Researcher: What is the starting design, and how does it sit on its target?

The target is L-threonylcarbamoyladenylate synthase from unclassified Mycoplasmatota, possibly just one domain: MMYEGDLIILPTDTVYGLAAKLYDEKALDKIYKIKGKKQSKQIPVLISSVDQLKDICIMSKFSLELMKKYWPGALTMVLKTTPEYFEKTKEETLAVRMPKHPVALKLLDTYGPLKVTSLTDEEGKPIESIRLIEKNFKAKVKDIYPQGHIPKSDISSTVIDLTSRSIKLIRKGEITLEDIEAFKDSLKR

The starting design is a 64-residue minibinder: EDFDEFDKIIYEQFRRFIKFIKRNPSPEAIEYLLDSLRDEDFYFIDESFIRWLKKIYNRFKRRR

Co-folded model of the target and the binder:
Amino acid sequence: MMYEGDLIILPTDTVYGLAAKLYDEKALDKIYKIKGKKQSKQIPVLISSVDQLKDICIMSKFSLELMKKYWPGALTMVLKTTPEYFEKTKEETLAVRMPKHPVALKLLDTYGPLKVTSLTDEEGKPIESIRLIEKNFKAKVKDIYPQGHIPKSDISSTVIDLTSRSIKLIRKGEITLEDIEAFKDSLKR
Amino acid sequence: EDFDEFDKIIYEQFRRFIKFIKRNPSPEAIEYLLDSLRDEDFYFIDESFIRWLKKIYNRFKRRR
Repeated sequence: MMYEGDLIILPTDTVYGLAAKLYDEKALDKIYKIKGKKQSKQIPVLISSVDQLKDICIMSKFSLELMKKYWPGALTMVLKTTPEYFEKTKEETLAVRMPKHPVALKLLDTYGPLKVTSLTDEEGKPIESIRLIEKNFKAKVKDIYPQGHIPKSDISSTVIDLTSRSIKLIRKGEITLEDIEAFKDSLKR
Repeated sequence: EDFDEFDKIIYEQFRRFIKFIKRNPSPEAIEYLLDSLRDEDFYFIDESFIRWLKKIYNRFKRRR
């Protein structure tokens, strides 16, 4: 079980991630200390099912269609938070994704939504070696969940912002803005 | 179709927002919800409900 302040390291379909429970401020502070200035203020939330979003994010019909089409997969959506989540955290938006990785999905089923940041070296490069991860992080985390080698295309998650009426591309990936706009147009039928 | 599986999810989401506001009525939470309800995906919300929320919001404003 994950208790207050616990961190875990898990594989995803992109990179190994450093994870904390959604509301665990102590664990989140540890992530910021470990990552330093390279960690943006907002840490993405990973989920294993759309039902897990009901208490944290506001979903639109279009965001649900995107989830159906692309999740599990390499699409991250920035969504507005629910009033309850906002009251607890003061975060107005949240980046969310359902990763396509069986170990990650099982852990997310077990622990619920997790805030997960990429596990990077001092230069900001993803750490791919489980041996190096165990050596450097064994004393800093509760558990490390290895899953062999993660493919090189691990940084290709597309990030879009759906918090306004237009779709805003935040980060390029294999799924293009053109793909998403075409999909949106196809739904008008 | 008219009320498909996604419409049901959005409707249940709306019901949870209402329960939250009734349990913890604050000007901030009401304002946040009203801003969110301007989204086209909440088309099932009628004008009388929006008017009711604004009435509650204005009541909290006056008790300052």

Modeller: Every structure here is modelled, and every verdict on binding is a prediction drawn from the modelled interface, not a measurement. The binder's first helix runs from target Lys61 and Leu64, past Ile58, to Pro83. Its second helix meets the target around Lys80 to Glu92, and its third lies near target Ser60.

Researcher: What does Phe20 to Leu do? That first-helix ring rests against target Pro83, Glu84 and Glu87.

Modeller: Computed binding goes down, so Phe20 stays. Leucine reaches only target Glu84, and binder Tyr32 loses its hydrogen bonds to target Thr81. The broad ring probably covers this patch better and helps seat the neighboring helix.

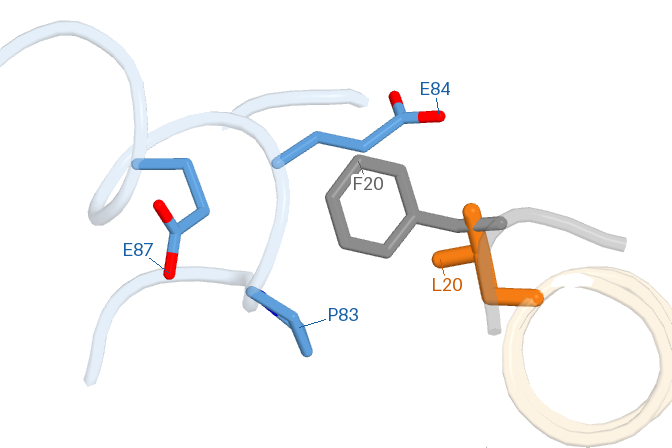
Phe20 to Leu near target Pro83, Glu84 and Glu87, with the old side chain gray, the new one orange and target residues blue. These views use one predicted model apiece and draw its polar contacts as dashes; the discussion ignores those that don't recur across predictions.

Researcher: And Gln13 to Phe? The glutamine lies against target Ile58 and hydrogen-bonds to the backbone of Met59.

Modeller: It is strongly disfavored by the calculation, which cannot place the binder reliably. Phenylalanine is bulkier and cannot make that hydrogen bond, either of which could be responsible.

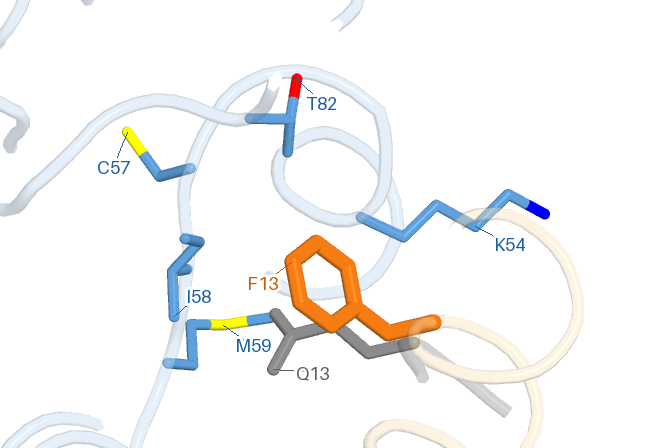
Gln13 to Phe near target Ile58 and Met59.

Researcher: Early in the first helix, Phe6 touches target Lys61, Leu64, Glu65 and Lys68. What about Phe6 to Ile?

Modeller: That is predicted to strengthen binding, and the variant becomes the parent sequence, the baseline for comparison. Isoleucine keeps those neighbors except Lys68. Binder Arg16 gains a hydrogen bond to the backbone of target Lys54, while binder Asp4 and Asp41 lose polar contacts with target Lys61. A compact hydrophobic side chain may let the helix settle better.

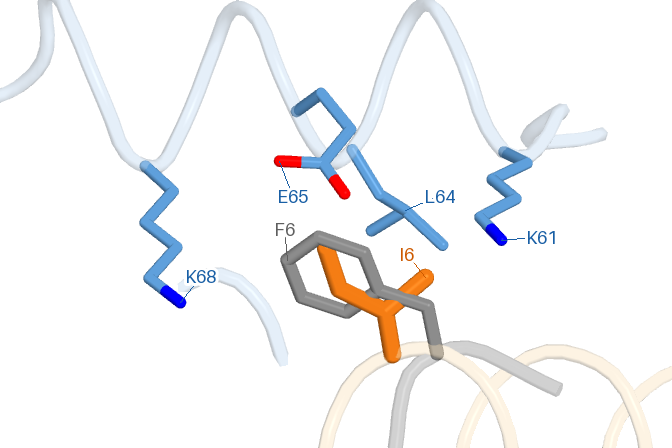
Phe6 to Ile near target Lys61, Leu64, Glu65 and Lys68.

Researcher: How does Tyr32 to Ala fare? This second-helix tyrosine hydrogen-bonds to target Thr81 and the Glu92 backbone, and touches Pro83 and Phe86.

Modeller: It is inferior by the score and is dropped. Alanine has no lasting contact with the target, and binder Leu33 comes away from target Pro83. Losing both the ring's surface and its hydrogen bonds is the likely cost.

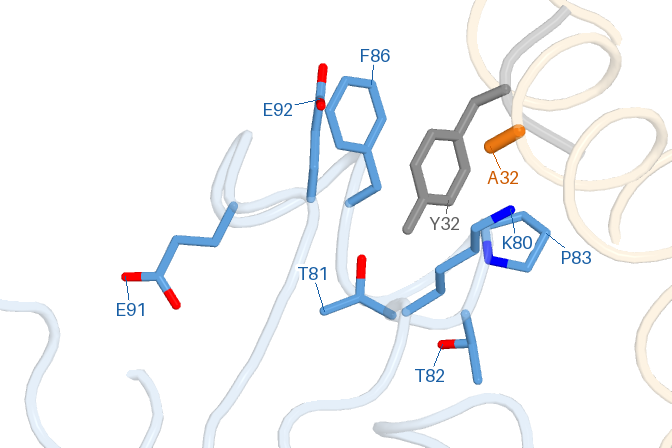
Tyr32 to Ala near target Thr81, Pro83, Phe86 and Glu92.

Researcher: In that helix, Glu28 leans on target Phe86 and forms a salt bridge with Lys90. What happens with Glu28 to Gln?

Modeller: The mutation is predicted to be neutral, and the parent sequence stands. Glutamine holds neither contact, so they seem to contribute little, as is common for exposed salt bridges that compete with water.

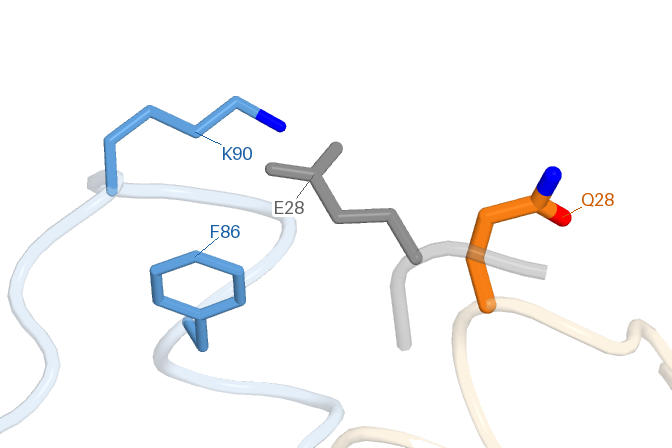
Glu28 to Gln near target Phe86 and Lys90.

Researcher: What about Glu28 to Lys, Leu37 to Val and Tyr43 to Lys together? Glu28 has those same partners, Leu37 is in a loop off the interface, and third-helix Tyr43 touches target Lys61.

Modeller: The combination is predicted to weaken binding and is not kept. None of the new residues engages the target consistently, and binder Ser26 loses a hydrogen bond to target Glu87. Both lysines replace residues that touched target lysines, so repulsion is possible, but no single mutation can be blamed.

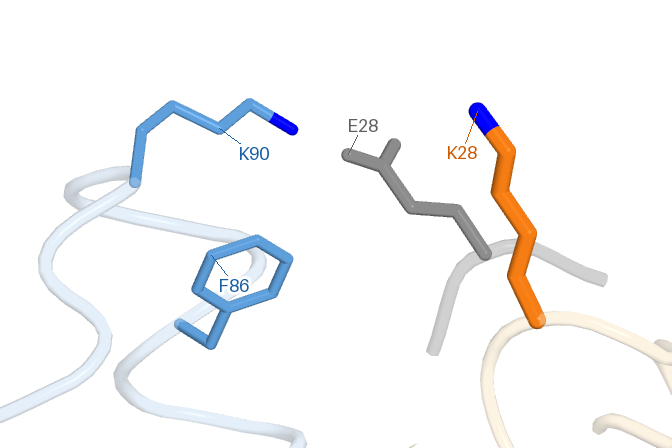
Glu28 to Lys near target Phe86 and Lys90.

Researcher: Pro25, in a binder loop, only grazes target Glu87. How about Pro25 to Asn?

Modeller: Computed binding is essentially unchanged, so proline stays. Asparagine finds no regular partner, and there was probably little contact to lose.

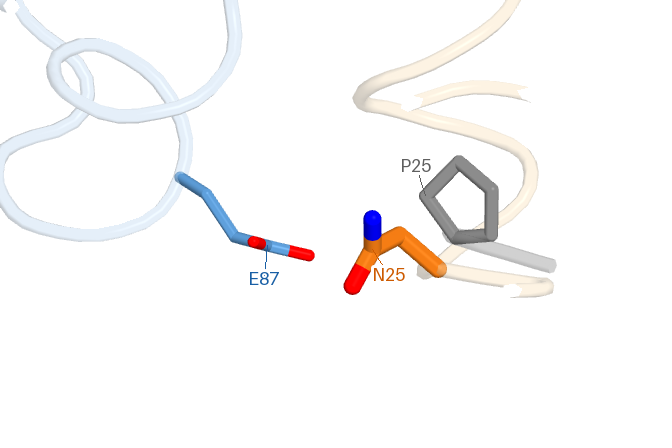
Pro25 to Asn near target Glu87.

Researcher: Suppose Phe20 to Arg, Pro25 to His and Tyr32 to Ala are combined. The old residues span the target patch around Thr81, Pro83 and Glu87.

Modeller: Computed binding goes down sharply, with no trustworthy docked arrangement, and the variant is discarded. Tyr32 to Ala is unfavorable alone, and removing another ring from this patch plausibly compounds the loss, though the shares cannot be separated.

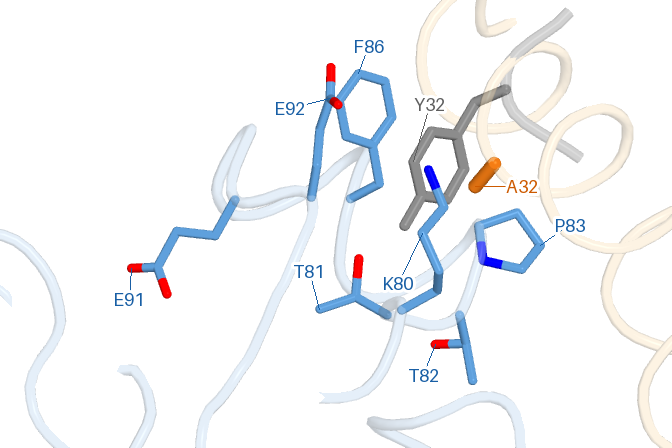
Tyr32 to Ala near target Thr81, Pro83, Phe86 and Glu92, with the variant overlaid on the parent's pose.

Researcher: What of Ser36 to Ala? In the parent sequence, this second-helix serine just brushes target Ile58 and Lys80.

Modeller: The calculation is indifferent, and serine is retained. Alanine rests against target Lys80, which suggests the hydroxyl is dispensable.

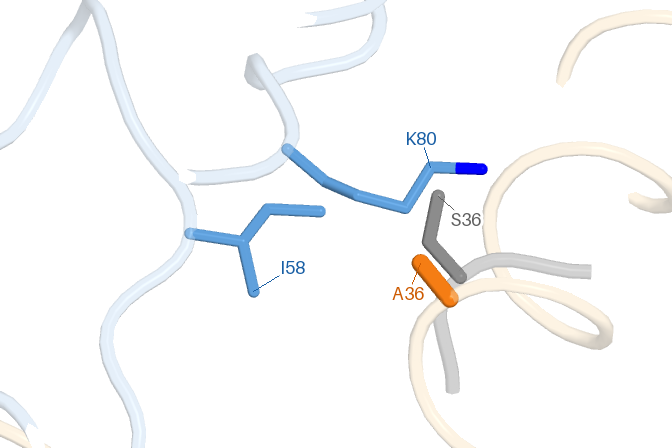
Ser36 to Ala near target Ile58 and Lys80.

Researcher: And Tyr32 to His, replacing the ring that contacts target Thr81, Pro83, Phe86 and Glu92?

Modeller: This is favored by the calculation and joins the parent sequence. Histidine keeps the hydrogen bonds to target Thr81 and still touches Phe86 and Glu92, giving up Pro83 and the Glu92 backbone bond. Binder Ser36 settles against target Lys80. A smaller polar ring may fit more comfortably while preserving the Thr81 bonds that alanine loses.

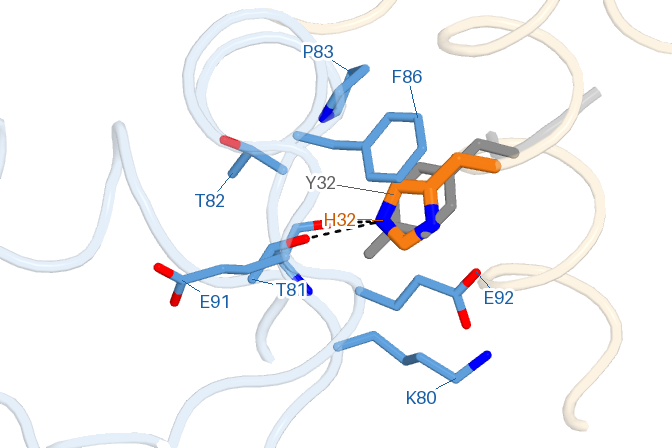
Tyr32 to His near target Thr81, Pro83, Phe86 and Glu92.

Researcher: Consider Ile9 to Phe, Gln13 to Asn and Pro25 to Ile. Ile9 touches target Leu64, Gln13 bonds to the target Met59 backbone, and Pro25 skims target Glu87.

Modeller: The set is predicted to be highly deleterious and is rejected. No dependable binding position emerges. Asparagine may be too short to reach target Met59, or phenylalanine may crowd Leu64, but neither effect is isolated.

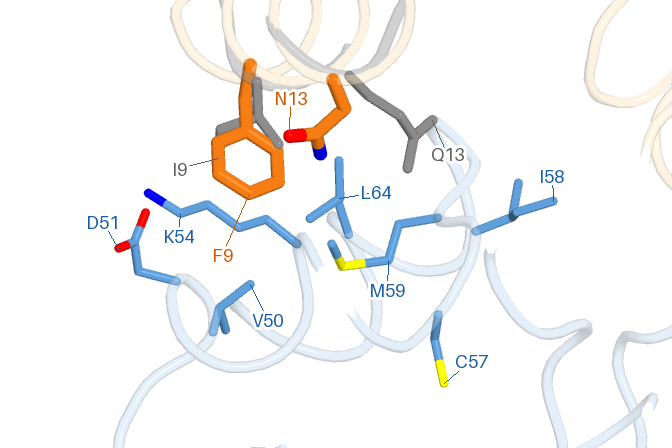
Ile9 to Phe and Gln13 to Asn near target Ile58, Met59 and Leu64.

Researcher: How about Pro25 to Asn, His32 to Met and Ser36 to Glu? The old residues meet target Glu87, Thr81 and Lys80, respectively.

Modeller: That variant is far inferior by the score, leaving the parent sequence in place. Asn25 has no partner, Met32 lies against target Pro83 without the Thr81 hydrogen bonds, and Glu36 meets target Ile58 instead of pairing with Lys80. Since Pro25 to Asn is neutral on an earlier parent, suspicion falls on the other two.

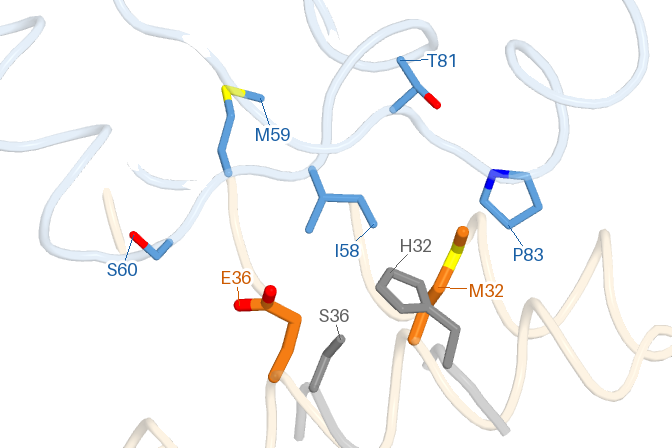
His32 to Met and Ser36 to Glu near target Ile58, Thr81 and Pro83, with the parent overlaid on the variant's pose.

Researcher: What about Ile6 to Arg, Pro25 to Asn and Ser36 to Asn? Ile6 touches target Lys61, Leu64 and Glu65, while the others border target Glu87 and Lys80.

Modeller: Together they are disfavored by the calculation and set aside. Arg6 forms a salt bridge with target Glu65 but leaves Lys61, Asn36 hydrogen-bonds to target Lys80, and Asn25 stays peripheral. Binder Ser26 loses its bonds to target Glu87, and binder Phe42 leaves target Ile58. The new polar contacts apparently fail to repay the losses.

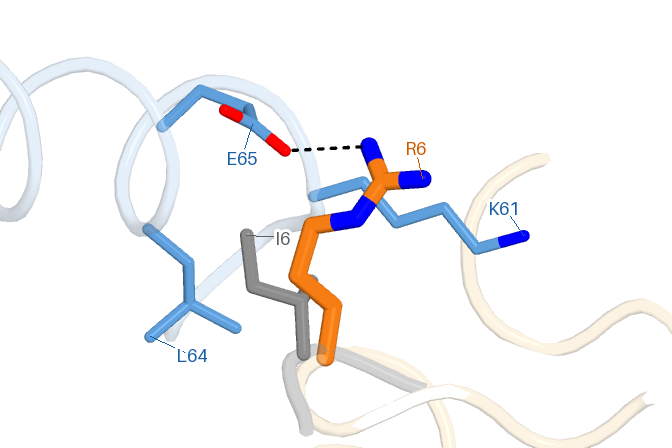
Ile6 to Arg near target Lys61, Leu64 and Glu65.

Researcher: Take Phe3 to Glu, Ile18 to Thr and Ala29 to Leu. Phe3 and Ile18, in the first helix, have no persistent target contact, and second-helix Ala29 touches target Glu87.

Modeller: Computed binding goes up, and all three enter the parent sequence. Glu3 forms a salt bridge with target Lys61, Leu29 rests on target Pro83, and Thr18 stays off the interface. Binder Asp2 also pairs with target Lys68, though binder Ser26 loses its bonds to target Glu87. Charge pairing and extra hydrophobic cover could both help, but the credit belongs to the set.

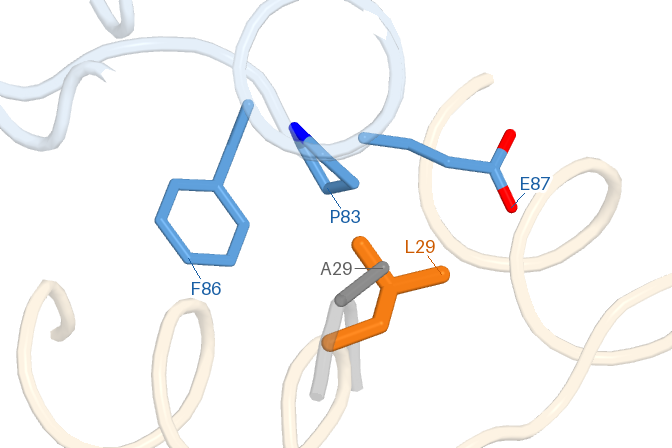
Ala29 to Leu near target Pro83, Phe86 and Glu87.

Researcher: What does Glu28 to Lys do alone? The glutamate still touches target Phe86 and pairs with Lys90.

Modeller: It is predicted to be neutral and is not adopted. Lysine loses the salt bridge and makes only glancing contact with target Phe86. As with glutamine, this suggests that charge matters little here.

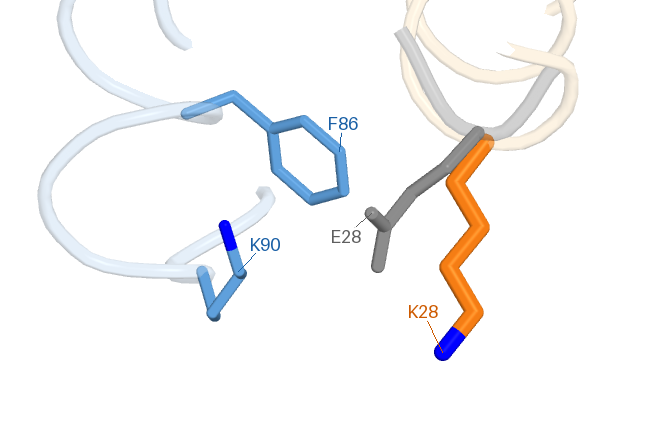
Glu28 to Lys near target Phe86 and Lys90.

Researcher: And Leu33 to Phe? This second-helix leucine lightly contacts target Ile58 and Pro83.

Modeller: It is predicted to be beneficial and is kept. Phenylalanine sits against target Pro83, while binder Glu28 comes away from target Phe86. Aromatic faces pair well with proline rings, which likely explains the gain.

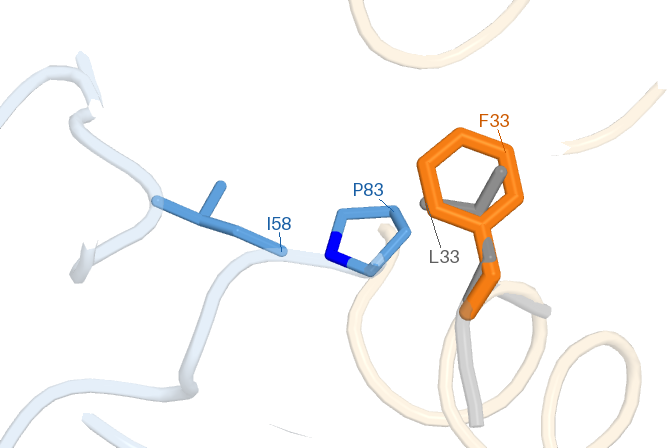
Leu33 to Phe near target Ile58 and Pro83.

Researcher: Which design is best overall?

Modeller: That last variant, carrying Phe3 to Glu, Phe6 to Ile, Ile18 to Thr, Ala29 to Leu, Tyr32 to His and Leu33 to Phe. It is far superior to the start by the score, and its interface is modelled with confidence.

Its sequence is: EDEDEIDKIIYEQFRRFTKFIKRNPSPELIEHFLDSLRDEDFYFIDESFIRWLKKIYNRFKRRR

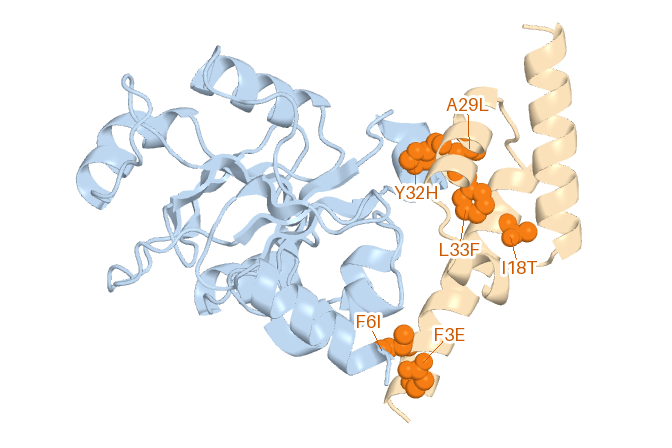
The whole final complex, with the target pale blue, the binder pale orange and side chains that differ from the start as orange spheres.

Researcher: So what does this target want from a binder?

Modeller: The predictions favor two hydrophobic patches supported by hydrogen bonds. Binder Phe17, Phe20, Ile21, Leu29 and Phe33 gather around target Pro83, with rings preferred over leucine at 20 and 33. Binder Ile6, Ile9 and Ile10 cover target Leu64, with a compact side chain preferred at 6. Binder Gln13 bonds to the target Met59 backbone, and a polar ring at 32, preferably histidine, bonds to target Thr81.

Acidic residues at binder positions 2 and 3 complement target Lys68 and Lys61, although their separate value is unknown. Binder positions 25, 28 and 36 tolerate the single mutations tried. The predictions argue against replacing Gln13, removing the rings at 20 or 32, or assuming that a new salt bridge will make up for lost packing.